# Editing a minibinder against a DUF4296 domain-containing protein

The target is a DUF4296 domain-containing protein from Cytophagales.

Target sequence: MFRNHFQSRWWSLLVSGWLMAACTAPEDERPDKLVPTDQMADILTEVHLAEARVSRMALTSIDSSNIVYKRLENQIIKKYQLDTAVYRKSYIFYSSHPREMETIYQQVTKNLQNIISGKTPKKT

Starting binder: SDAERRRRERRRKLRALLRRLQHAPPEERVEILKEAIAVLANAPDPDPETIELLRQLAFFLARFAQ

Modelled complex:
Amino acid sequence: MFRNHFQSRWWSLLVSGWLMAACTAPEDERPDKLVPTDQMADILTEVHLAEARVSRMALTSIDSSNIVYKRLENQIIKKYQLDTAVYRKSYIFYSSHPREMETIYQQVTKNLQNIISGKTPKKT
Amino acid sequence: SDAERRRRERRRKLRALLRRLQHAPPEERVEILKEAIAVLANAPDPDPETIELLRQLAFFLARFAQ
Repeated sequence: MFRNHFQSRWWSLLVSGWLMAACTAPEDERPDKLVPTDQMADILTEVHLAEARVSRMALTSIDSSNIVYKRLENQIIKKYQLDTAVYRKSYIFYSSHPREMETIYQQVTKNLQNIISGKTPKKT
Repeated sequence: SDAERRRRERRRKLRALLRRLQHAPPEERVEILKEAIAVLANAPDPDPETIELLRQLAFFLARFAQ
């Protein structure tokens, strides 16, 4: 049984573990101010790009990586002119609603695929 | 039970794609991504464990997009 996505496992577990440590009851009710799924996909695309950028930096500690990541994440939230609380509540809501979160990640995956394809044109 | 079987099969497919993606040369990455998108597009049985696999997929894609 293989759970070894060794380079990203550490990073993903760190982020996921932090969210799981926030032991509040899941939100079953849709918040009044919910980031739409299309916009959430665009935000999460940029968040994953930021995560990947930090993972390539030769930072000496997990603490340094988290500081840089949080700064990038905050810049993304501000770019979309969102209240940090609205973004956080939307993320928590979608994390407990798998159908909508899977829809969001379908678009994230397509967004990233388009970027990858644009970087490797095979023209003569 | 049928839903649980479909969830397990889908997780198995996604894990296999993630293993291939970790070692894939650049020319294989687009095809692996197309397969992953197809697995995601047909998901009648939502699964919280699949969300974590999707985050891992997005991380690798984002590294390749850099």

All structures and binding outcomes here are computational predictions, and none has been measured.

## Alanine 3 to valine, leucine 54 to serine, glutamine 66 to leucine

Would you class these binder edits as affinity-enhancing, affinity-reducing or neutral?

Result: Affinity-enhancing, by prediction. This candidate becomes the parent sequence.

In the binder's third helix, Ser54 still lies against target Tyr105 and now hydrogen-bonds to target Glu102, which loses its salt bridge with binder Arg10. At the binder's tip, Leu66 trades a hydrogen bond to the backbone of target Leu49 for packing against Ala52, Arg53 and Arg56. Val3 makes no steady contact. Either new interaction could explain the gain.

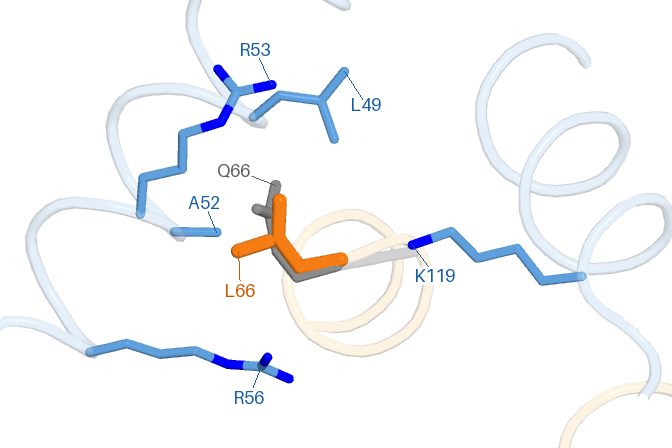
Glutamine 66 to leucine, with the old side chain gray, the new one orange, and target Leu49, Ala52, Arg53, Arg56 and Lys119 blue. Only one of the repeated predictions is pictured each time, with dashes for its possible hydrogen bonds; a bond that most other predictions lack is treated as absent in the text.

## Proline 44 to glutamate, isoleucine 51 to tyrosine, phenylalanine 64 to isoleucine

Is this candidate an improvement on the parent sequence?

Result: No, it is predicted to be a large step backward.

Binder Ile51, in the third helix, nestles against target Pro98, Met101 and Glu102. Tyrosine keeps only Met101, suggesting that its ring fits poorly. Loop residue Glu44 loses proline's faint contact with target Arg99, while Ile64 still meets target Ile116. Binder Leu40 also loses a backbone hydrogen bond to target Gln106.

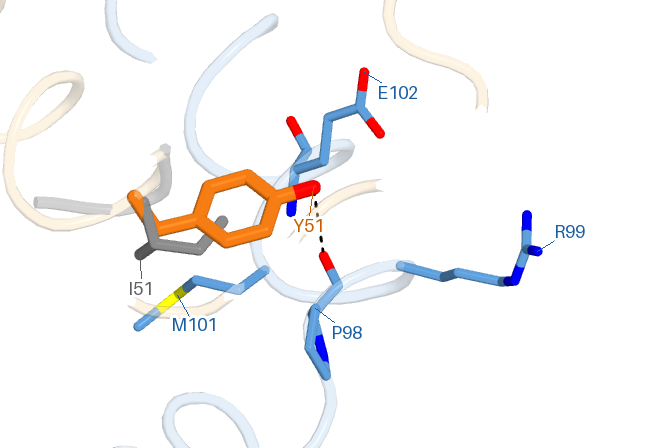
Isoleucine 51 to tyrosine, beside target Pro98, Arg99, Met101 and Glu102.

## Histidine 23 to glutamate, leucine 57 to valine, phenylalanine 60 to asparagine

Could you say whether these edits are favorable for binding?

Result: Yes, they are predicted to be favorable, and all are carried forward.

Binder positions 23 and 60 have no steady target contact before or after, and Val57 only grazes target Thr109, as leucine does. Binder Phe59 gains packing against target Ala52. The third helix may settle differently, but the contacts do little to explain the improvement.

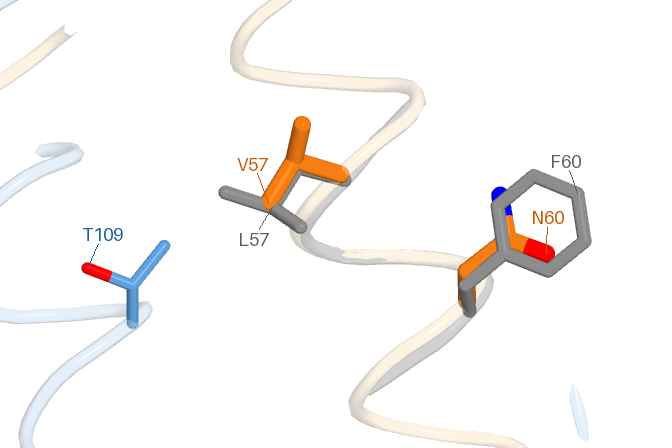
Leucine 57 to valine and phenylalanine 60 to asparagine, with target Thr109.

## Serine 54 to aspartate, leucine 61 to proline, leucine 66 to phenylalanine

How does this candidate compare with the parent sequence?

Result: It is predicted to bind far worse.

The binder adopts a different pose, and all the edited positions lose their contacts, including Leu61's packing against target Thr109 and Leu112. Proline probably disrupts the third helix, while aspartate would put a negative charge beside target Glu102. Their effects cannot be separated from that of Phe66.

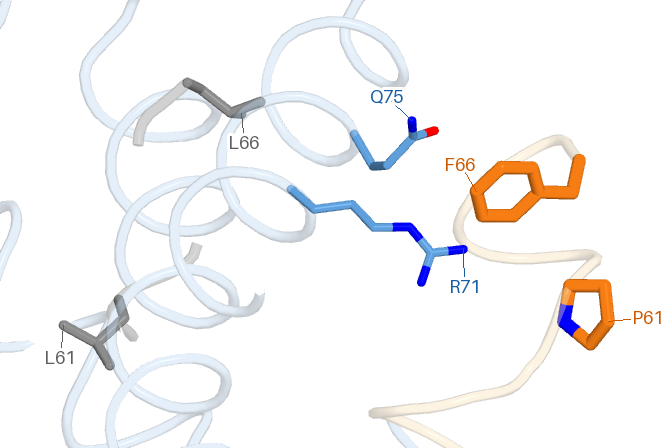
Leucine 66 to phenylalanine and leucine 61 to proline, with the old binder laid onto the new pose near target Arg71 and Gln75.

## Leucine 53 to phenylalanine, phenylalanine 64 to glutamate

Tighter or looser binding after these edits?

Result: Tighter, according to the model. This candidate is the new parent sequence.

Both edits lie in the third helix. Position 53 stays clear of the target, and Glu64 rests against target Ile116 as phenylalanine does, so that contact needs no ring. Binder Arg63 now sits near the like charge of target Arg56. These contacts offer no clear reason for the gain.

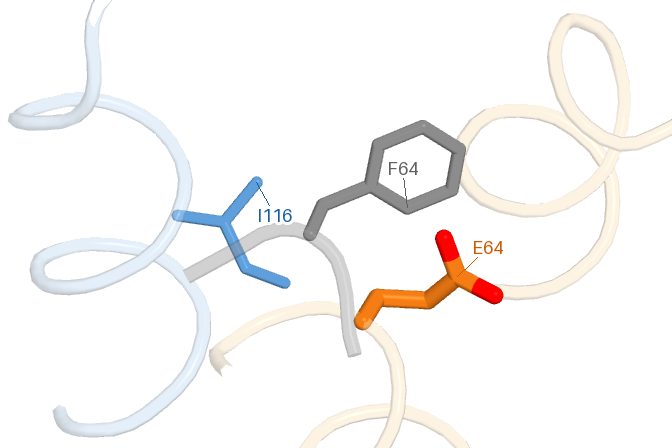
Phenylalanine 64 to glutamate, beside target Ile116.

## Proline 46 to valine, isoleucine 51 to valine

Would these edits leave the binder better off or worse?

Result: Neither, in the prediction, so the parent sequence stays.

In the loop before the third helix, Val46 keeps proline's contacts with target Pro98, Arg99 and Glu102. Val51 retains isoleucine's partners and adds target Tyr105. Compact nonpolar side chains seem to cover this patch about equally well.

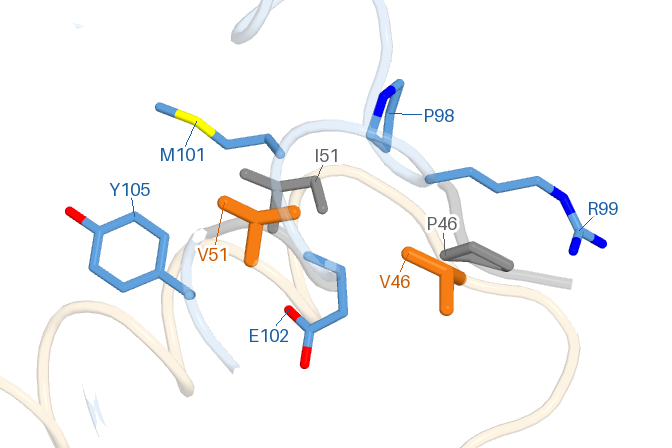
Isoleucine 51 to valine and proline 46 to valine, with target Pro98, Arg99, Met101, Glu102 and Tyr105.

## Isoleucine 37 to alanine, leucine 40 to glycine, alanine 62 to methionine

Do these edits enhance affinity, reduce it or leave it alone?

Result: Predicted affinity falls sharply.

The model cannot place this binder reliably, so only the old contacts can guide us. Binder Ala62 fits against target His48, Leu49 and Leu112, where methionine may be too large. In the second helix, Ile37 covers target Thr109 and Gln113, and Leu40 brushes target Glu102. Shrinking both could weaken the interface or the fold.

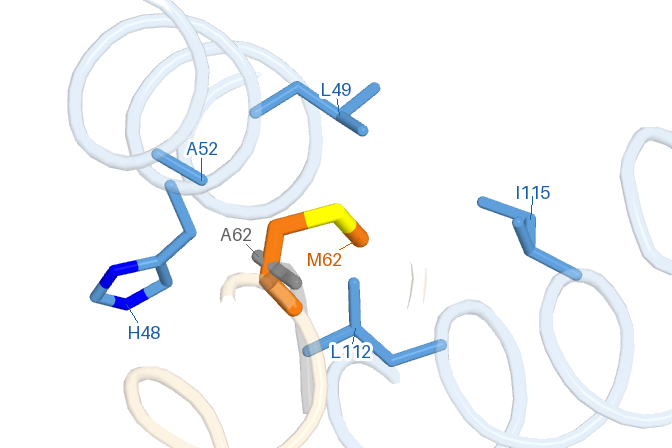
Alanine 62 to methionine, with target His48, Leu49, Ala52, Leu112 and Ile115.

## Isoleucine 37 to methionine, arginine 63 to lysine, glutamate 64 to valine

Does this candidate improve on the parent sequence?

Result: No, it is predicted to be on par and is set aside.

Met37 and Val64 preserve their positions' contacts. Lys63 keeps target Ala52 but gives up hydrogen bonds to Ser55 and Arg56. It also escapes Arg56's nearby positive charge, which may offset that loss, as may new packing between binder Lys34 and target Gln113.

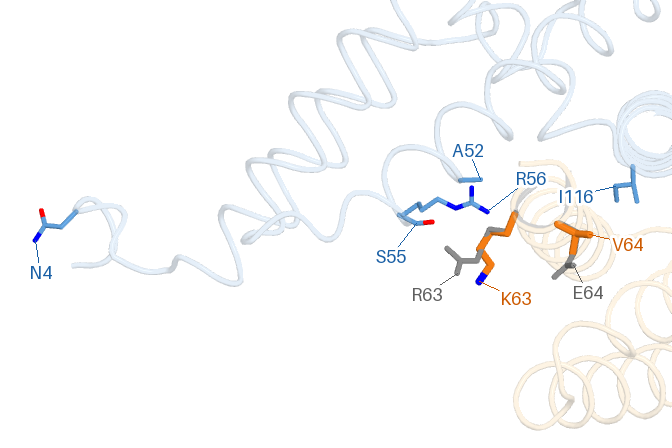
Arginine 63 to lysine and glutamate 64 to valine, with target Ala52, Ser55, Arg56 and Ile116.

## Glutamine 22 to arginine, glutamate 27 to valine, alanine 41 to phenylalanine

Would you call these changes favorable?

Result: They are computed to be neutral, and none is kept.

Ala41, in the second helix, hardly reaches the target, whereas Phe41 spreads over target Glu102, Tyr105, Gln106 and Thr109. Binder Arg10 regains its salt bridge with Glu102, but binder Pro46, Ile51 and Ser54 lose contact with that glutamate. Arg22 leaves target His5, and position 27 touches nothing steadily. Gains and losses plausibly cancel.

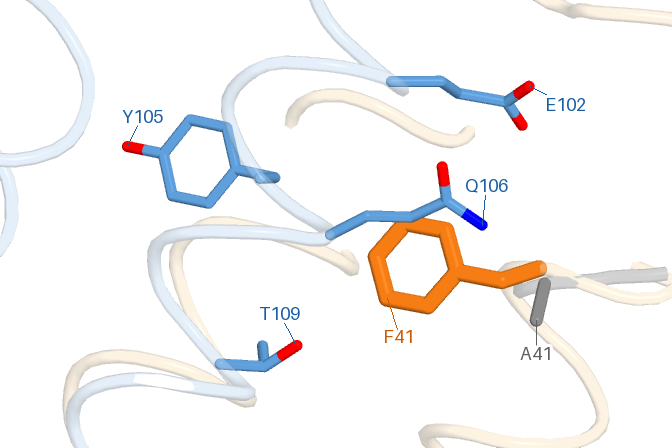
Alanine 41 to phenylalanine, with target Glu102, Tyr105, Gln106 and Thr109.

## Alanine 41 to lysine, isoleucine 51 to valine

How does binding now compare with that of the parent sequence?

Result: The prediction is comparable, so the parent sequence stands.

Lys41 only skims target Gln106 and forms no salt bridge with Glu102. Val51 holds target Pro98 and Met101 while exchanging Glu102 for Tyr105, and binder Pro46 slips off Pro98. Valine again looks adequate at position 51.

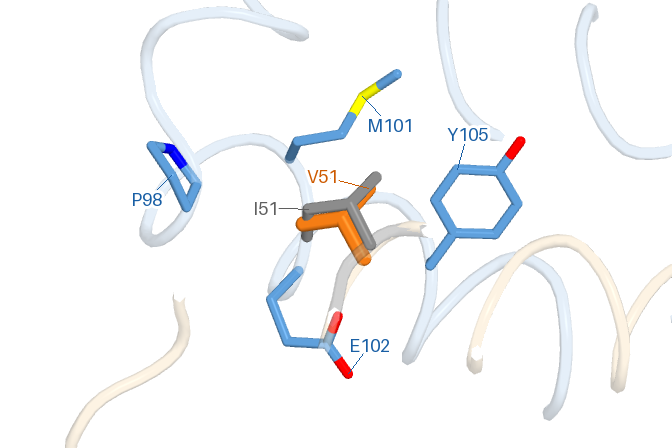
Isoleucine 51 to valine, with target Pro98, Met101, Glu102 and Tyr105.

## Asparagine 42 to glutamate, proline 46 to valine, isoleucine 51 to glycine

Is binding tighter or looser with these edits?

Result: Much looser, in the model.

Gly51 has no side chain to offer and loses its target contacts. Val46 keeps only target Pro98, which binder Pro48 no longer reaches. Position 42 stays off the interface. Since Val46 is tolerated alongside Val51, glycine is the likeliest cause, perhaps also by loosening the helix.

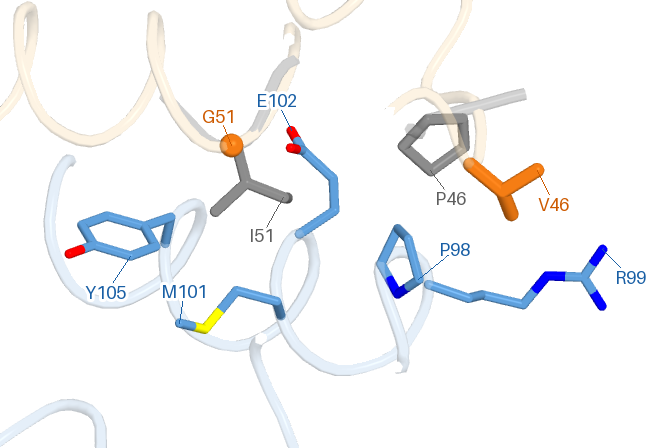
Proline 46 to valine and isoleucine 51 to glycine, with target Pro98, Arg99, Met101, Glu102 and Tyr105.

## Proline 44 to glutamate, phenylalanine 59 to glutamate, alanine 62 to asparagine

Would you expect this combination to help or hinder the binder?

Result: It is predicted to hinder it severely.

In the parent sequence, Phe59 lies across target Glu51, Ala52 and Ser55. Glutamate would set like charges together there, and Asn62 would bring a larger, polar group into alanine's snug site. Either could explain why the binder shifts pose and abandons both sites. Binder Glu44 forms a salt bridge with target Arg56 in the new pose, apparently too little to compensate.

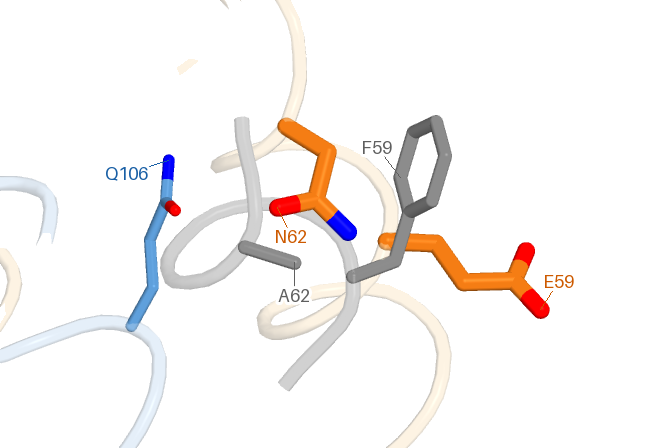
Phenylalanine 59 to glutamate and alanine 62 to asparagine, with the old binder laid onto the new pose near target Gln106.

## Alanine 41 to lysine, isoleucine 51 to valine, leucine 66 to glutamine

Is this set affinity-enhancing, affinity-reducing or neutral?

Result: Neutral in predicted affinity, and it is not adopted.

Lys41 and Val51 behave as they do in their earlier pairing, which isolates the last edit. Gln66 gives up packing on target Ala52 and Arg53, keeps Arg56, and hydrogen-bonds to Leu49 and Lys119. This looks an even trade, casting doubt on leucine as the source of the first candidate's gain.

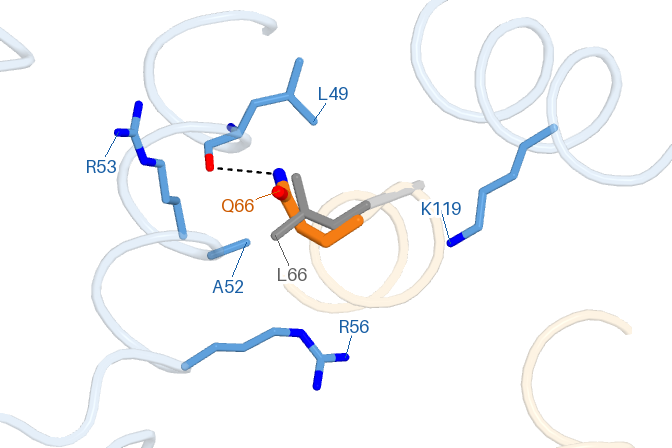
Leucine 66 to glutamine, with target Leu49, Ala52, Arg53, Arg56 and Lys119.

## Isoleucine 37 to threonine, aspartate 47 to glutamate, isoleucine 51 to serine

Is this candidate a step up from the parent sequence?

Result: No, the model puts it level, and the parent sequence remains.

Thr37 and Ser51 touch isoleucine's partners only lightly, and loop position 47 still just brushes target Pro98. New packing of binder Thr50 on target Glu102, and binder Leu61 on target Gln113, may compensate. Position 51 therefore need not be hydrophobic, at least in this company.

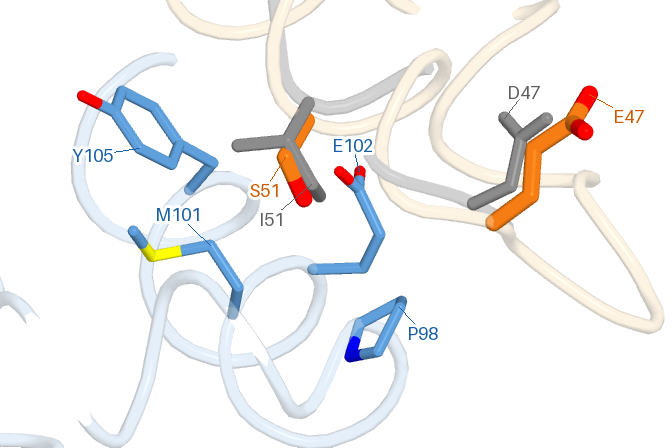
Isoleucine 51 to serine and aspartate 47 to glutamate, with target Pro98, Met101, Glu102 and Tyr105.

## Proline 46 to tyrosine, leucine 66 to glutamate

Can you tell whether these edits favor binding?

Result: They are predicted to be unfavorable.

Glu66 might seem suited to target Arg53 and Arg56, yet it makes only glancing contact and no salt bridge. Tyr46 loses target Arg99, while binder Ile51 and Ser54 lose target Glu102. Thinner packing at either end of the third helix could be responsible.

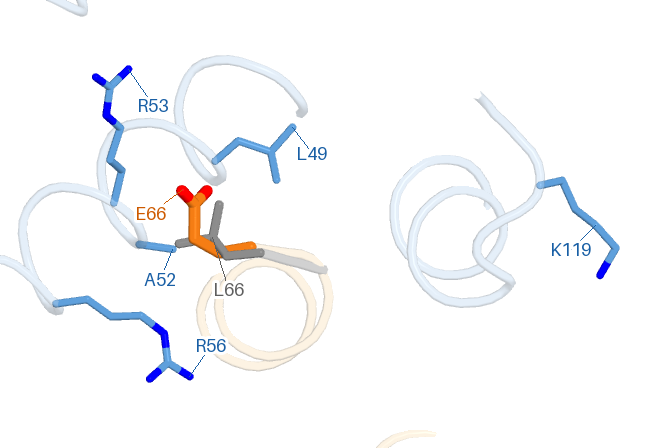
Leucine 66 to glutamate, with target Leu49, Ala52, Arg53, Arg56 and Lys119.

## Alanine 41 to proline, arginine 63 to tyrosine, leucine 66 to alanine

How does this binder fare against the parent sequence?

Result: It is expected to bind far worse.

Ala66 makes a backbone hydrogen bond to target Lys119 but loses leucine's packing. Tyr63 rests on target Ser55 and Arg56, giving up Ala52 and the Ser55 hydrogen bond. Pro41 gains contacts with target Glu102 and Gln106 but may distort the second helix, where Ile37 loses target Thr109.

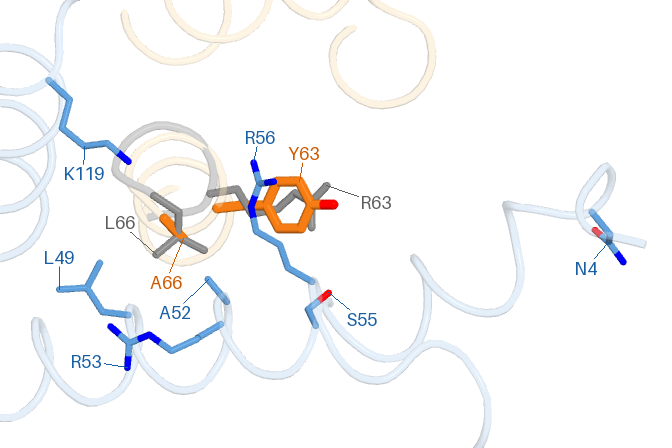
Arginine 63 to tyrosine and leucine 66 to alanine, with target Ala52, Arg53, Ser55, Arg56 and Lys119.

## What the predictions favor

The best design is the fifth candidate, with a confidently modelled interface and far better predicted binding than the start. It carries Val3, Glu23, Phe53, Ser54, Val57, Asn60, Glu64 and Leu66.

Final binder: SDVERRRRERRRKLRALLRRLQEAPPEERVEILKEAIAVLANAPDPDPETIEFSRQVAFNLAREAL

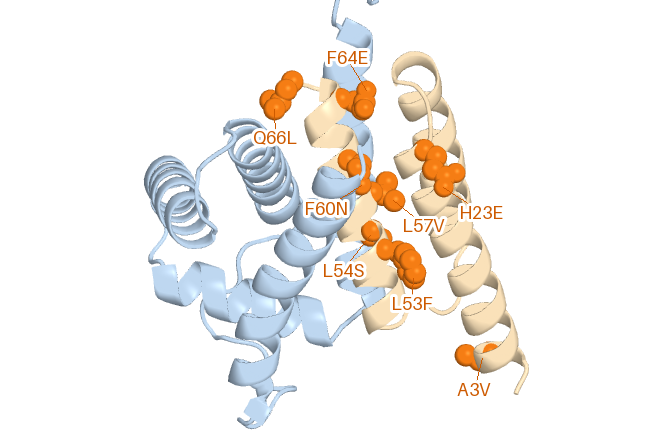
The final complex, with the target pale blue, the binder pale orange and side chains changed from the start as orange spheres.

The binder's third helix carries most of the interface. The predictions favor keeping small Ala58 and Ala62 against target His48, aromatic Phe59 over target Glu51, Ala52 and Ser55, and hydrophobic Leu61 on target Thr109 and Leu112. Ser54 supplies a neutral hydrogen-bond partner for target Glu102.

Near target Pro98, they favor compact side chains: proline or valine at binder position 46, and isoleucine, valine or even serine at 51. Position 66 accepts leucine or glutamine, and 63 arginine or lysine. Positions 37 and 64 tolerate varied chemistry.

Most edits come in groups, so the warnings are inferences. The predictions argue against proline within the contacting helices, larger residues at binder position 62, glycine or tyrosine at 51, trimming 66 to alanine, and acidic side chains at 54 or 59, where the target already presents glutamates.